# Side-chain replacements in a minibinder against an Activator of Hsp90 ATPase homologue domain

The target was Activator of Hsp90 ATPase homologue 1/2-like C-terminal domain-containing protein.

Target sequence: MENLVYEVEIEAPIEKVWELLWNNKTYNAWTKFFAPDSSMRTDWQIGGKTYFLDGEGNGMVSTIEELKKPEILIFKHLGMIKDGKEDLESEEVKGWSGSLEKYFLSQYDNVTTLKVELATLPEYMGMLKSGFVQGFDVIKKLAEEK

Starting minibinder: VNEELLEKLRRYLKYFDSKEQFIEFLRQFYEAYLKVGPKDPMAVLISSSFGPYSSEEFLEEIERLERE

Backbone model:
């Protein structure tokens, strides 16, 4: 596992950047570079349930490890969901369960820094980096519009 | 030849700015998946969208999409 770190500077208020990242209306606009019909369902509770889903309701089961709106959101990935069935304990899932995906926002003056950190395998690093580069560019463009 | 898979790929193409961008995404994903499988949490969501097709089926339909 290797650590992916990527950040961008956005000339917009931190609250606007946070909303664009996590609002259902804008979520797919930046996440489509990872999964074309992706969505997120969450109860917004530390220790609660968060689902990262495709258009068929399959995907990833996670929990919020840390939440300090609008500065910090850390997901802990727990397992898979397929055909309504959660798998949190198979040997396949155990290979990556507990992995963190971390988002950090900070604002100085009129500029928000958006940073992502996560662990991934070297084989996926290029694709994931490309997805964040393209996805955060969409966030930047949307946030900087009037 | 898998028409169901090809139609699924056509449906997903609309989420990308260009066909070249989408084809590159598919090839990068598939090359990583062949080497390490779904042993990465980010690959879980992607593989649920494009599985359970065989590697030969997937590559054939990518090439057909590219030629359209």
């Amino acid at each position: 596992m290797e650590n992916l770190v990527y950040e961008v500077e956005i000339e917009a208020p931190i609250e606007k950047v946070w909303e664009l990242l996590w609002n259902n209306k804008t979520y797919n606009a930046w996440t489509k570079f990872f999964a074309p019909d992706s969505s997120m369902r969450t109860d917004w509770q530390i220790g609660g349930k968060t689902y990262f889903l495709d258009g068929e309701g399959n995907g990833m089961v996670s929990t919020i490890e840390e939440l300090k709106k609008p500065e910090i959101l850390i997901f802990k990935h727990l397992g898979m969901i397929k055909d309504g069935k959660e798998d949190l304990e198979s040997e396949e899932v155990k290979g990556w369960s507990g992995s963190l995906e971390k988002y950090f926002l900070s604002q100085y003056d009129n500029v928000t820094t958006l940073k992502v950190e996560l662990a991934t395998l070297p084989e996926y690093m290029g694709m994931l980096k490309s997805g964040f580069v393209q996805g955060f560019d969409v966030i930047k463009k949307l946030a900087e519009e009037k | 030849v898998n028409e169901e898979l090809l139609e699924k790929l056509r449906r997903y193409l609309k989420y990308f700015d260009s066909k070249e961008q989408f084809i590159e995404f598919l090839r990068q994903f598939y090359e990583a998946y062949l080497k390490v499988g779904p042993k990465d949490p980010m690959a879980v969501l992607i593989s649920s969208s494009f599985g359970p097709y065989s590697s030969e089926e997937f590559l054939e339909e990518i090439e057909r999409l590219e030629r359209e």

All structures and outcomes were computed predictions, and none was tested experimentally.

## p.Gln21Asn, p.Val36Phe and p.Pro41Asn

Predicted affinity for the candidate carrying p.Gln21Asn, p.Val36Phe and p.Pro41Asn went down. Originally, binder Gln21 hydrogen-bonded to target Gln134, binder Val36 lay against target Leu121, Glu123 and Tyr124, and binder Pro41 against target Met60, His77 and Trp96. The candidate could not be placed reliably, so the cause was unresolved. The starting design remained the current lead.

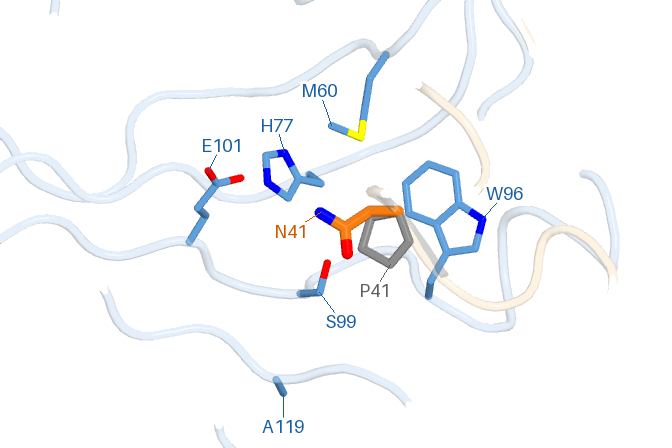
Binder p.Pro41Asn near target Met60, His77 and Trp96, with the old side chain gray, the new one orange and target residues blue. In every panel, a dashed line is a polar contact in that particular model; a bond that most other predictions lack is treated as absent in the text.

## p.Ser48Gln

With p.Ser48Gln, the binder was predicted to grip the target about as well as before. The longer side chain in helix 3 exchanged a hydrogen bond to target Asp54 for packing against target Met80, apparently an even trade. It was not kept.

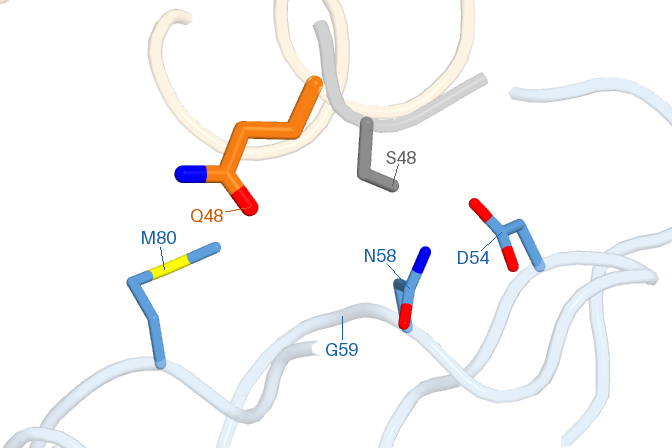
Binder p.Ser48Gln near target Asp54 and Met80.

## p.Ile46Tyr

With p.Ile46Tyr, modelled binding stayed about level, and the current lead stood. The tyrosine, in helix 3, preserved packing against target Phe34 and Met127 and added a hydrogen bond to the former's backbone. Packing lost by binder Phe25 and Leu45 may have offset that bond.

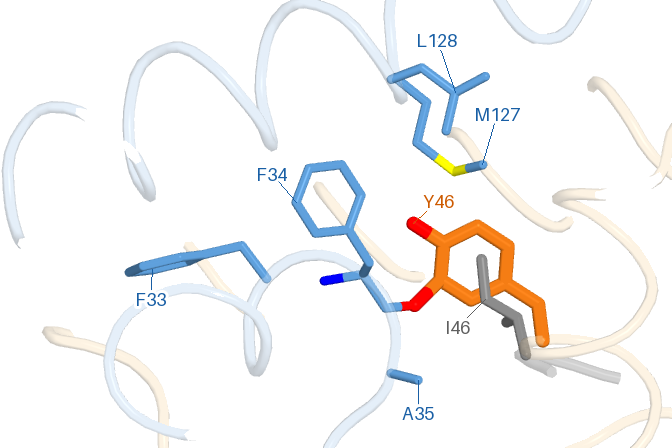
Binder p.Ile46Tyr near target Phe34 and Met127.

## p.Phe29Trp

The p.Phe29Trp candidate was predicted to associate far more readily and became the current lead. The larger ring in helix 2 stayed against target Met127 but left target Tyr124. Elsewhere, binder Tyr15 gained contacts with target Asn28 and Lys32, and binder Phe25 with target Pro36, while binder Ile46 loosened. The benefit may therefore have come from a reseating of the helices.

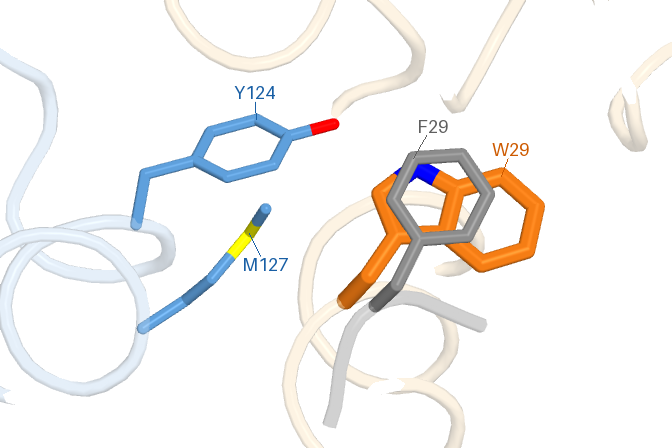
Binder p.Phe29Trp near target Tyr124 and Met127.

## p.Phe16Ile, p.Phe25Ile and p.Lys39Ser

The model suggested that p.Phe16Ile, p.Phe25Ile and p.Lys39Ser left affinity lower than before, and they were dropped. Binder Phe25 had spanned target Phe33, Phe34, Pro36 and Met127, whereas isoleucine reached only the first. Binder residue 16 shifted from target Phe33 and Pro36 to Lys32, and binder residue 39 remained peripheral. Poorer coverage of this hydrophobic patch was a plausible cause.

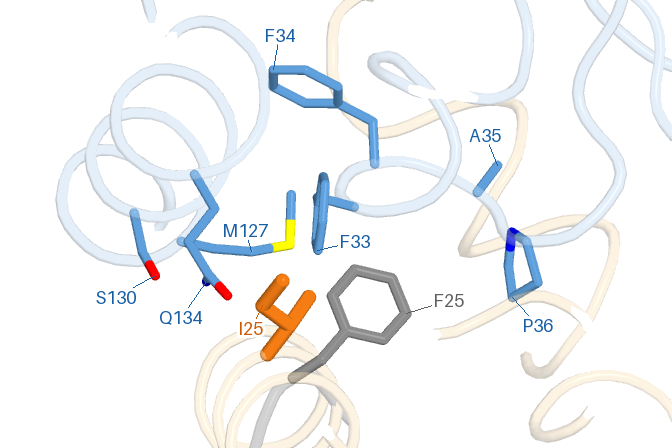
Binder p.Phe25Ile near target Phe33, Phe34, Pro36 and Met127.

## p.Val1Met, p.Tyr15Lys and p.Ser48Gln

Predicted affinity for the candidate with p.Val1Met, p.Tyr15Lys and p.Ser48Gln went up, and all three entered the current lead. In helix 1, positively charged binder Lys15 formed a salt bridge with target Asp37, against which tyrosine had only packed. Binder Gln48 hydrogen-bonded to the backbone of target Gly59, whereas serine had lacked a stable partner in this background. Binder residue 1 made no lasting contact. Either new polar interaction could have contributed.

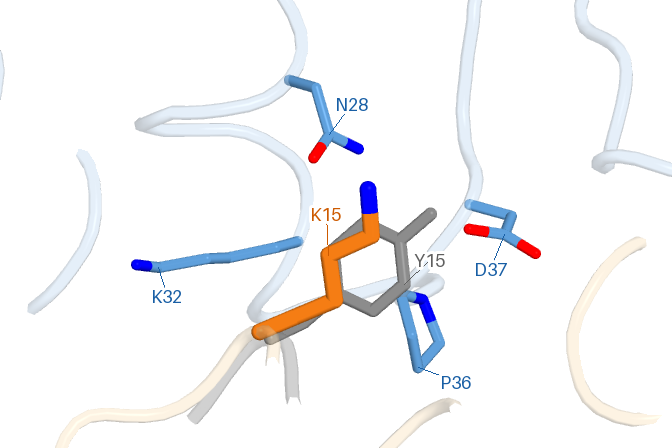
Binder p.Tyr15Lys near target Lys32, Pro36 and Asp37.

## p.Ile46Leu

With p.Ile46Leu, the binder was predicted to grip far worse, so the replacement was not kept. Both isomers only grazed target Phe34, Ala35 and Pro36. Leucine lost a faint contact with target Met127, and binder Lys15 gained a hydrogen bond to target Asn28. These small changes did not explain the drop.

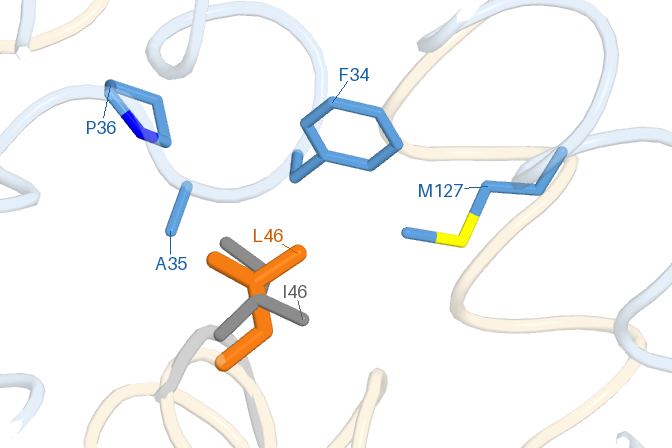
Binder p.Ile46Leu near target Phe34, Ala35 and Pro36.

## p.Phe25Leu, p.Lys39Gly and p.Val44Ile

Computed binding fell sharply with p.Phe25Leu, p.Lys39Gly and p.Val44Ile, and none was retained. Binder Leu25 kept only target Phe33 from the hydrophobic patch, and binder Ile44 held target Met80 and Trp96 but lost Met60. Glycine left the marginal contacts at binder position 39 unchanged, although it may have made the loop too flexible.

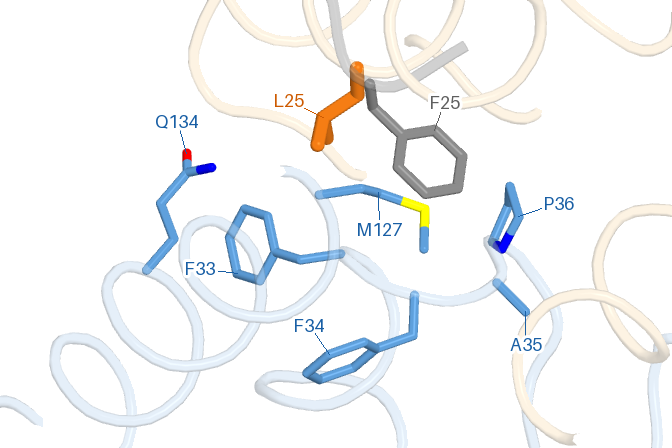
Binder p.Phe25Leu near target Phe33, Phe34 and Met127.

## p.Lys15Leu, p.Trp29Leu and p.Met42Leu

The candidate with p.Lys15Leu, p.Trp29Leu and p.Met42Leu was predicted to associate far less readily than the current lead and was discarded. Uncharged binder Leu15 could not maintain the salt bridge to target Asp37, and binder Leu29 offered target Met127 a smaller surface. In the binder loop, Leu42 gave up target Phe34 and Leu118 while reaching Phe132. Any of these changes could have mattered.

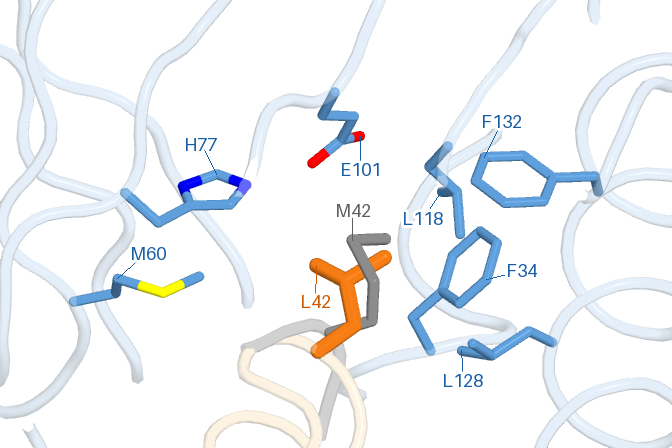
Binder p.Met42Leu near target Phe34, Leu118, Leu128 and Phe132.

## p.Lys15Tyr, p.Trp29Phe and p.Gln48Ser

The model suggested that the reversions p.Lys15Tyr, p.Trp29Phe and p.Gln48Ser left affinity far lower. The salt bridge to target Asp37 became a hydrogen bond, binder Phe29 returned to target Tyr124, and binder Ser48 bonded to target Asp54 instead of Gly59. Binder Phe25 and Met42 also lost packing. The result agreed with the earlier gains, and the current lead stood.

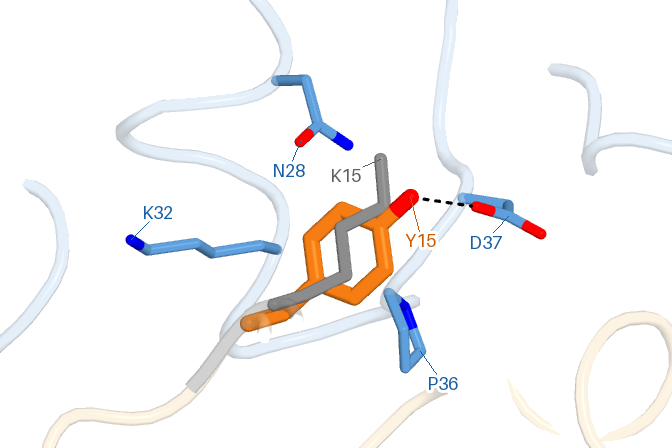
Binder p.Lys15Tyr near target Lys32, Pro36 and Asp37.

## p.Phe25Leu, p.Val44Ile and p.Ile46Leu

Predicted affinity for the candidate with p.Phe25Leu, p.Val44Ile and p.Ile46Leu stayed about the same, and it was not adopted. This time binder Leu25 retained all the partners of phenylalanine, while binder Leu46 settled against target Ala35 and Pro36. Binder Ile44 again lost target Met60. Each replacement had appeared in a much poorer candidate, so the leucines may have accommodated each other.

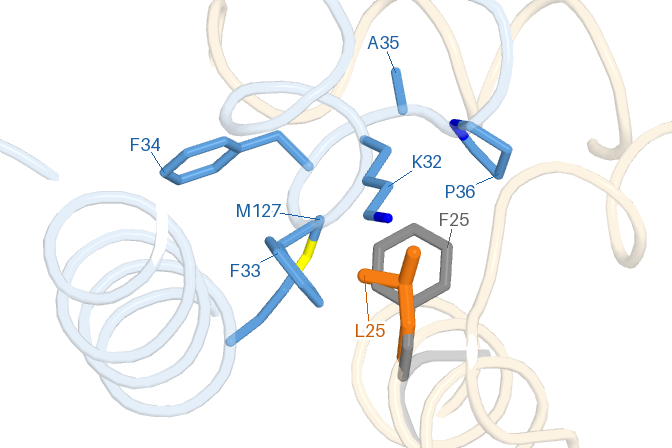
Binder p.Phe25Leu near target Phe33, Phe34, Pro36 and Met127.

## p.Met42Pro, p.Val44Met and p.Gln48Arg

With p.Met42Pro, p.Val44Met and p.Gln48Arg, the binder was expected to grip far worse and was set aside. No dependable bound structure emerged. Proline probably could not match the reach of binder Met42 toward target Phe34, Glu101, Leu118 and Leu128. The longer side chains at binder positions 44 and 48 may also have fitted poorly beside target Trp96 and Gly59, respectively.

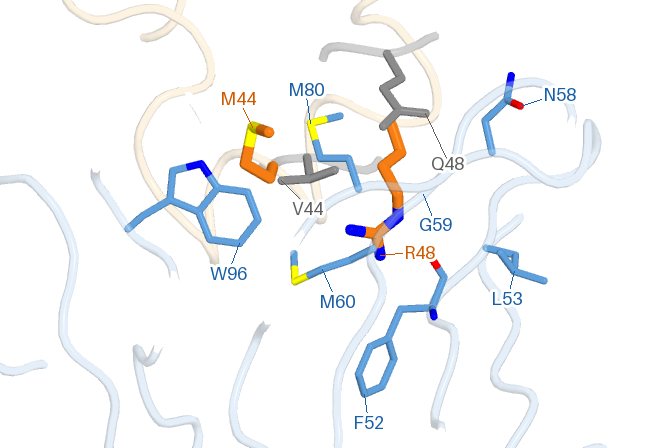
Binder p.Gln48Arg and p.Val44Met near target Gly59, Met80 and Trp96.

## p.Phe22Ile, p.Asp40Phe and p.Gln48Ile

Modelled binding dropped steeply with p.Phe22Ile, p.Asp40Phe and p.Gln48Ile, which were not kept. Binder Phe40 packed broadly but forfeited the aspartate's hydrogen bonds to target Thr120 and the Leu121 backbone. Binder Ile48 likewise lost the bond to target Gly59, and binder residue 22 moved from the edge of target Pro36 to Phe33. Added nonpolar contact apparently did not compensate for the lost bonds.

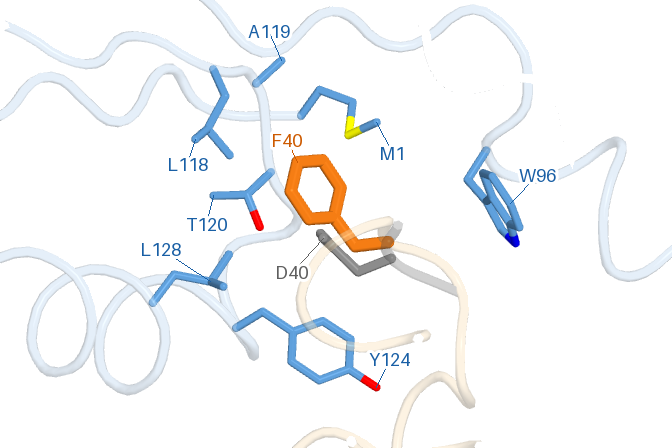
Binder p.Asp40Phe near target Leu118, Thr120 and Tyr124.

## p.Lys39Leu, p.Asp40Asn and p.Ile46Trp

The candidate with p.Lys39Leu, p.Asp40Asn and p.Ile46Trp was predicted to associate far less readily and was rejected. Binder Leu39 packed against target Leu121, while binder Asn40 kept the hydrogen bond to target Thr120 but lost that to the Leu121 backbone. Binder Trp46 bonded to the target Phe34 backbone, yet its bulk may have displaced binder Lys15 and Phe16, which both left target Pro36.

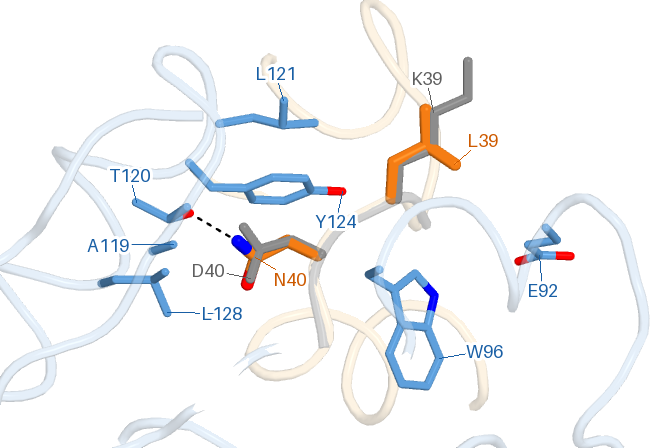
Binder p.Asp40Asn and p.Lys39Leu near target Thr120, Leu121 and Tyr124.

## p.Gln21Glu, p.Trp29Tyr and p.Gln48Val

The model suggested that p.Gln21Glu, p.Trp29Tyr and p.Gln48Val left affinity much lower, so the current lead was unchanged. Binder Glu21 lost the glutamine's contacts with target Phe33 and Gln134. Binder Val48 touched target Asn58 but lacked the bond to target Gly59. Binder Tyr29 met both target Tyr124 and Met127, as phenylalanine had, possibly undoing the seating that tryptophan favored.

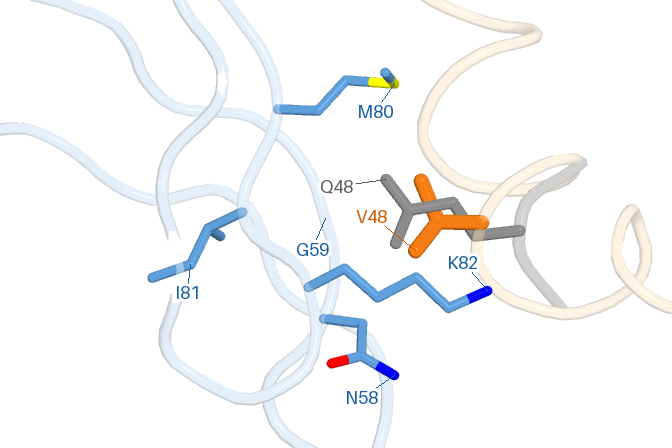
Binder p.Gln48Val near target Asn58 and Gly59.

## p.Phe16Leu, p.Gly37Tyr and p.Leu45Ile

Predicted affinity for the candidate with p.Phe16Leu, p.Gly37Tyr and p.Leu45Ile fell greatly, and it was dropped. Its position on the target was uncertain. Binder Phe16 had covered target Phe33 and Pro36, and binder Leu45 had nestled among target Ala35, Ser38, Phe52, Leu53 and Gly59. The backbone of binder Gly37 had bonded to target Tyr124, perhaps in a conformation that tyrosine would strain.

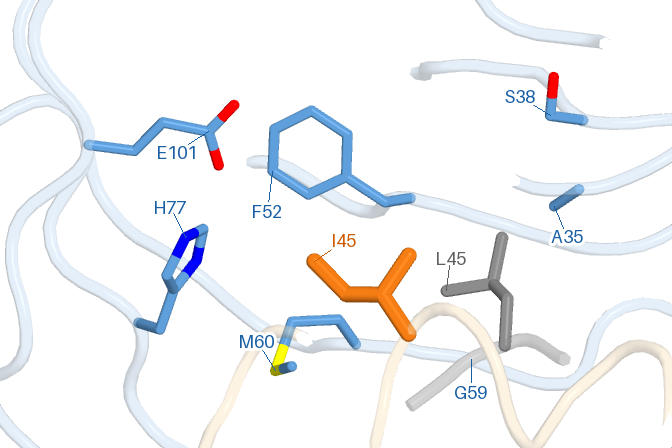
Binder p.Leu45Ile near target Ala35, Ser38, Phe52 and Gly59.

## p.Tyr12Trp, p.Pro38Arg and p.Pro41Leu

With p.Tyr12Trp, p.Pro38Arg and p.Pro41Leu, the predicted grip was far weaker, and the current lead stood. Binder Tyr12 had rested on target Pro36 and Asp37, binder Pro38 on target Glu92, and binder Pro41 on target Met60, His77 and Trp96. Removing the prolines may have slackened the loop, but no trustworthy complex was available to confirm this.

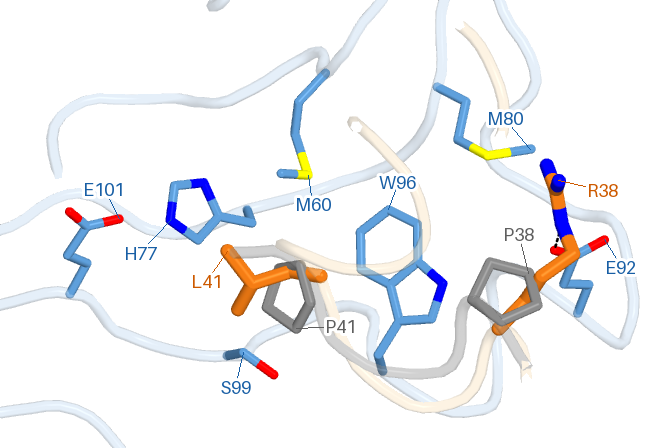
Binder p.Pro41Leu and p.Pro38Arg near target His77, Glu92 and Trp96.

## p.Leu13Ala, p.Phe25Leu and p.Ile46Leu

Computed binding rose with p.Leu13Ala, p.Phe25Leu and p.Ile46Leu, and this candidate became the current lead. Binder Leu25 held target Phe33, Phe34 and Met127, binder Phe22 took over its contact with target Pro36, and binder Leu46 packed against target Ala35. Binder Gln21 lost its hydrogen bond. The earlier, neutral candidate with both leucines differed only in having Leu13 and Ile44. Binder residue 13 made no stable target contact, so the advantage may have come indirectly from alanine, from retaining binder Val44, or from both.

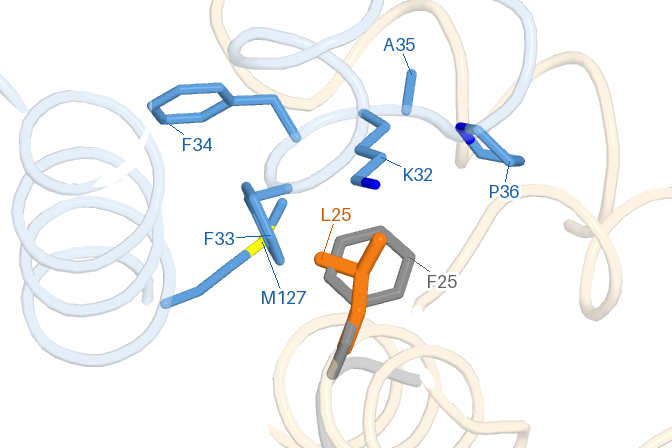
Binder p.Phe25Leu near target Phe33, Phe34 and Met127.

## p.Gln21Ser, p.Ala32Phe and p.Leu46Tyr

The candidate with p.Gln21Ser, p.Ala32Phe and p.Leu46Tyr was predicted to associate far less readily and was not kept. Binder Ser21 and Tyr46 found no stable partners, and binder Phe32 stayed on target Tyr124 while trading Glu123 for Met127. Binder Phe16 and Phe22 left target Pro36, and binder Leu25 left target Phe34, suggesting that the added bulk disturbed the fit.

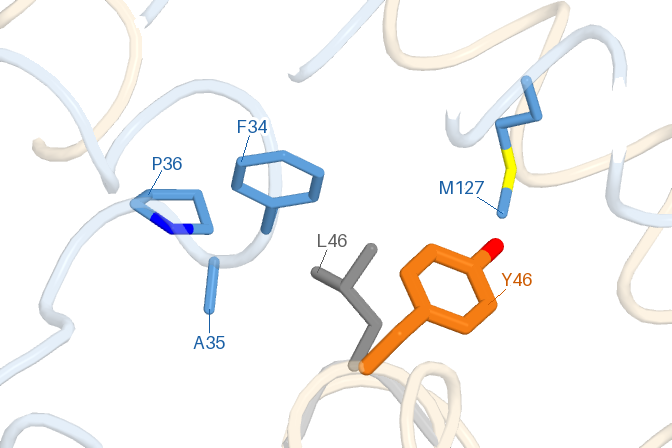
Binder p.Leu46Tyr near target Phe34, Ala35 and Pro36.

## Retained replacements and the target's preferences

The best design carried p.Val1Met, p.Leu13Ala, p.Tyr15Lys, p.Phe25Leu, p.Phe29Trp, p.Ile46Leu and p.Ser48Gln. It was predicted to bind far better than the starting design, with a confidently modelled interface.

Final sequence: MNEELLEKLRRYAKKFDSKEQFIELLRQWYEAYLKVGPKDPMAVLLSQSFGPYSSEEFLEEIERLERE

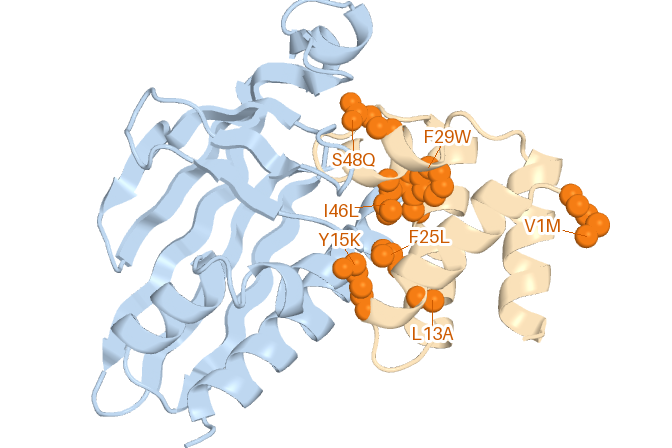
The final complex, with the target pale blue, the binder pale orange and side chains that differ from the start as orange spheres.

The predictions favored hydrophobic coverage of target Phe33, Phe34, Pro36 and Met127. Tryptophan at binder position 29 was the only gain traced to a single replacement. It was accompanied by phenylalanine at binder positions 16 and 22 and leucine at 25 and 46, although those leucines fared well only together. Favored polar features of the binder were Lys15 opposite target Asp37, Asp40 bonded to target Thr120 and Leu121, and Gln48 reaching the target Gly59 backbone.

The best-predicted designs also preserved binder Gly37, Pro38, Pro41 and Met42 in the loop, followed by aliphatic Val44 and Leu45. The predictions disfavored candidates that replaced those loop residues, removed the polar interactions, or put an aromatic ring in place of binder Ala32, although this evidence came from combined replacements. Extra packing or an extra hydrogen bond did not by itself ensure higher predicted affinity.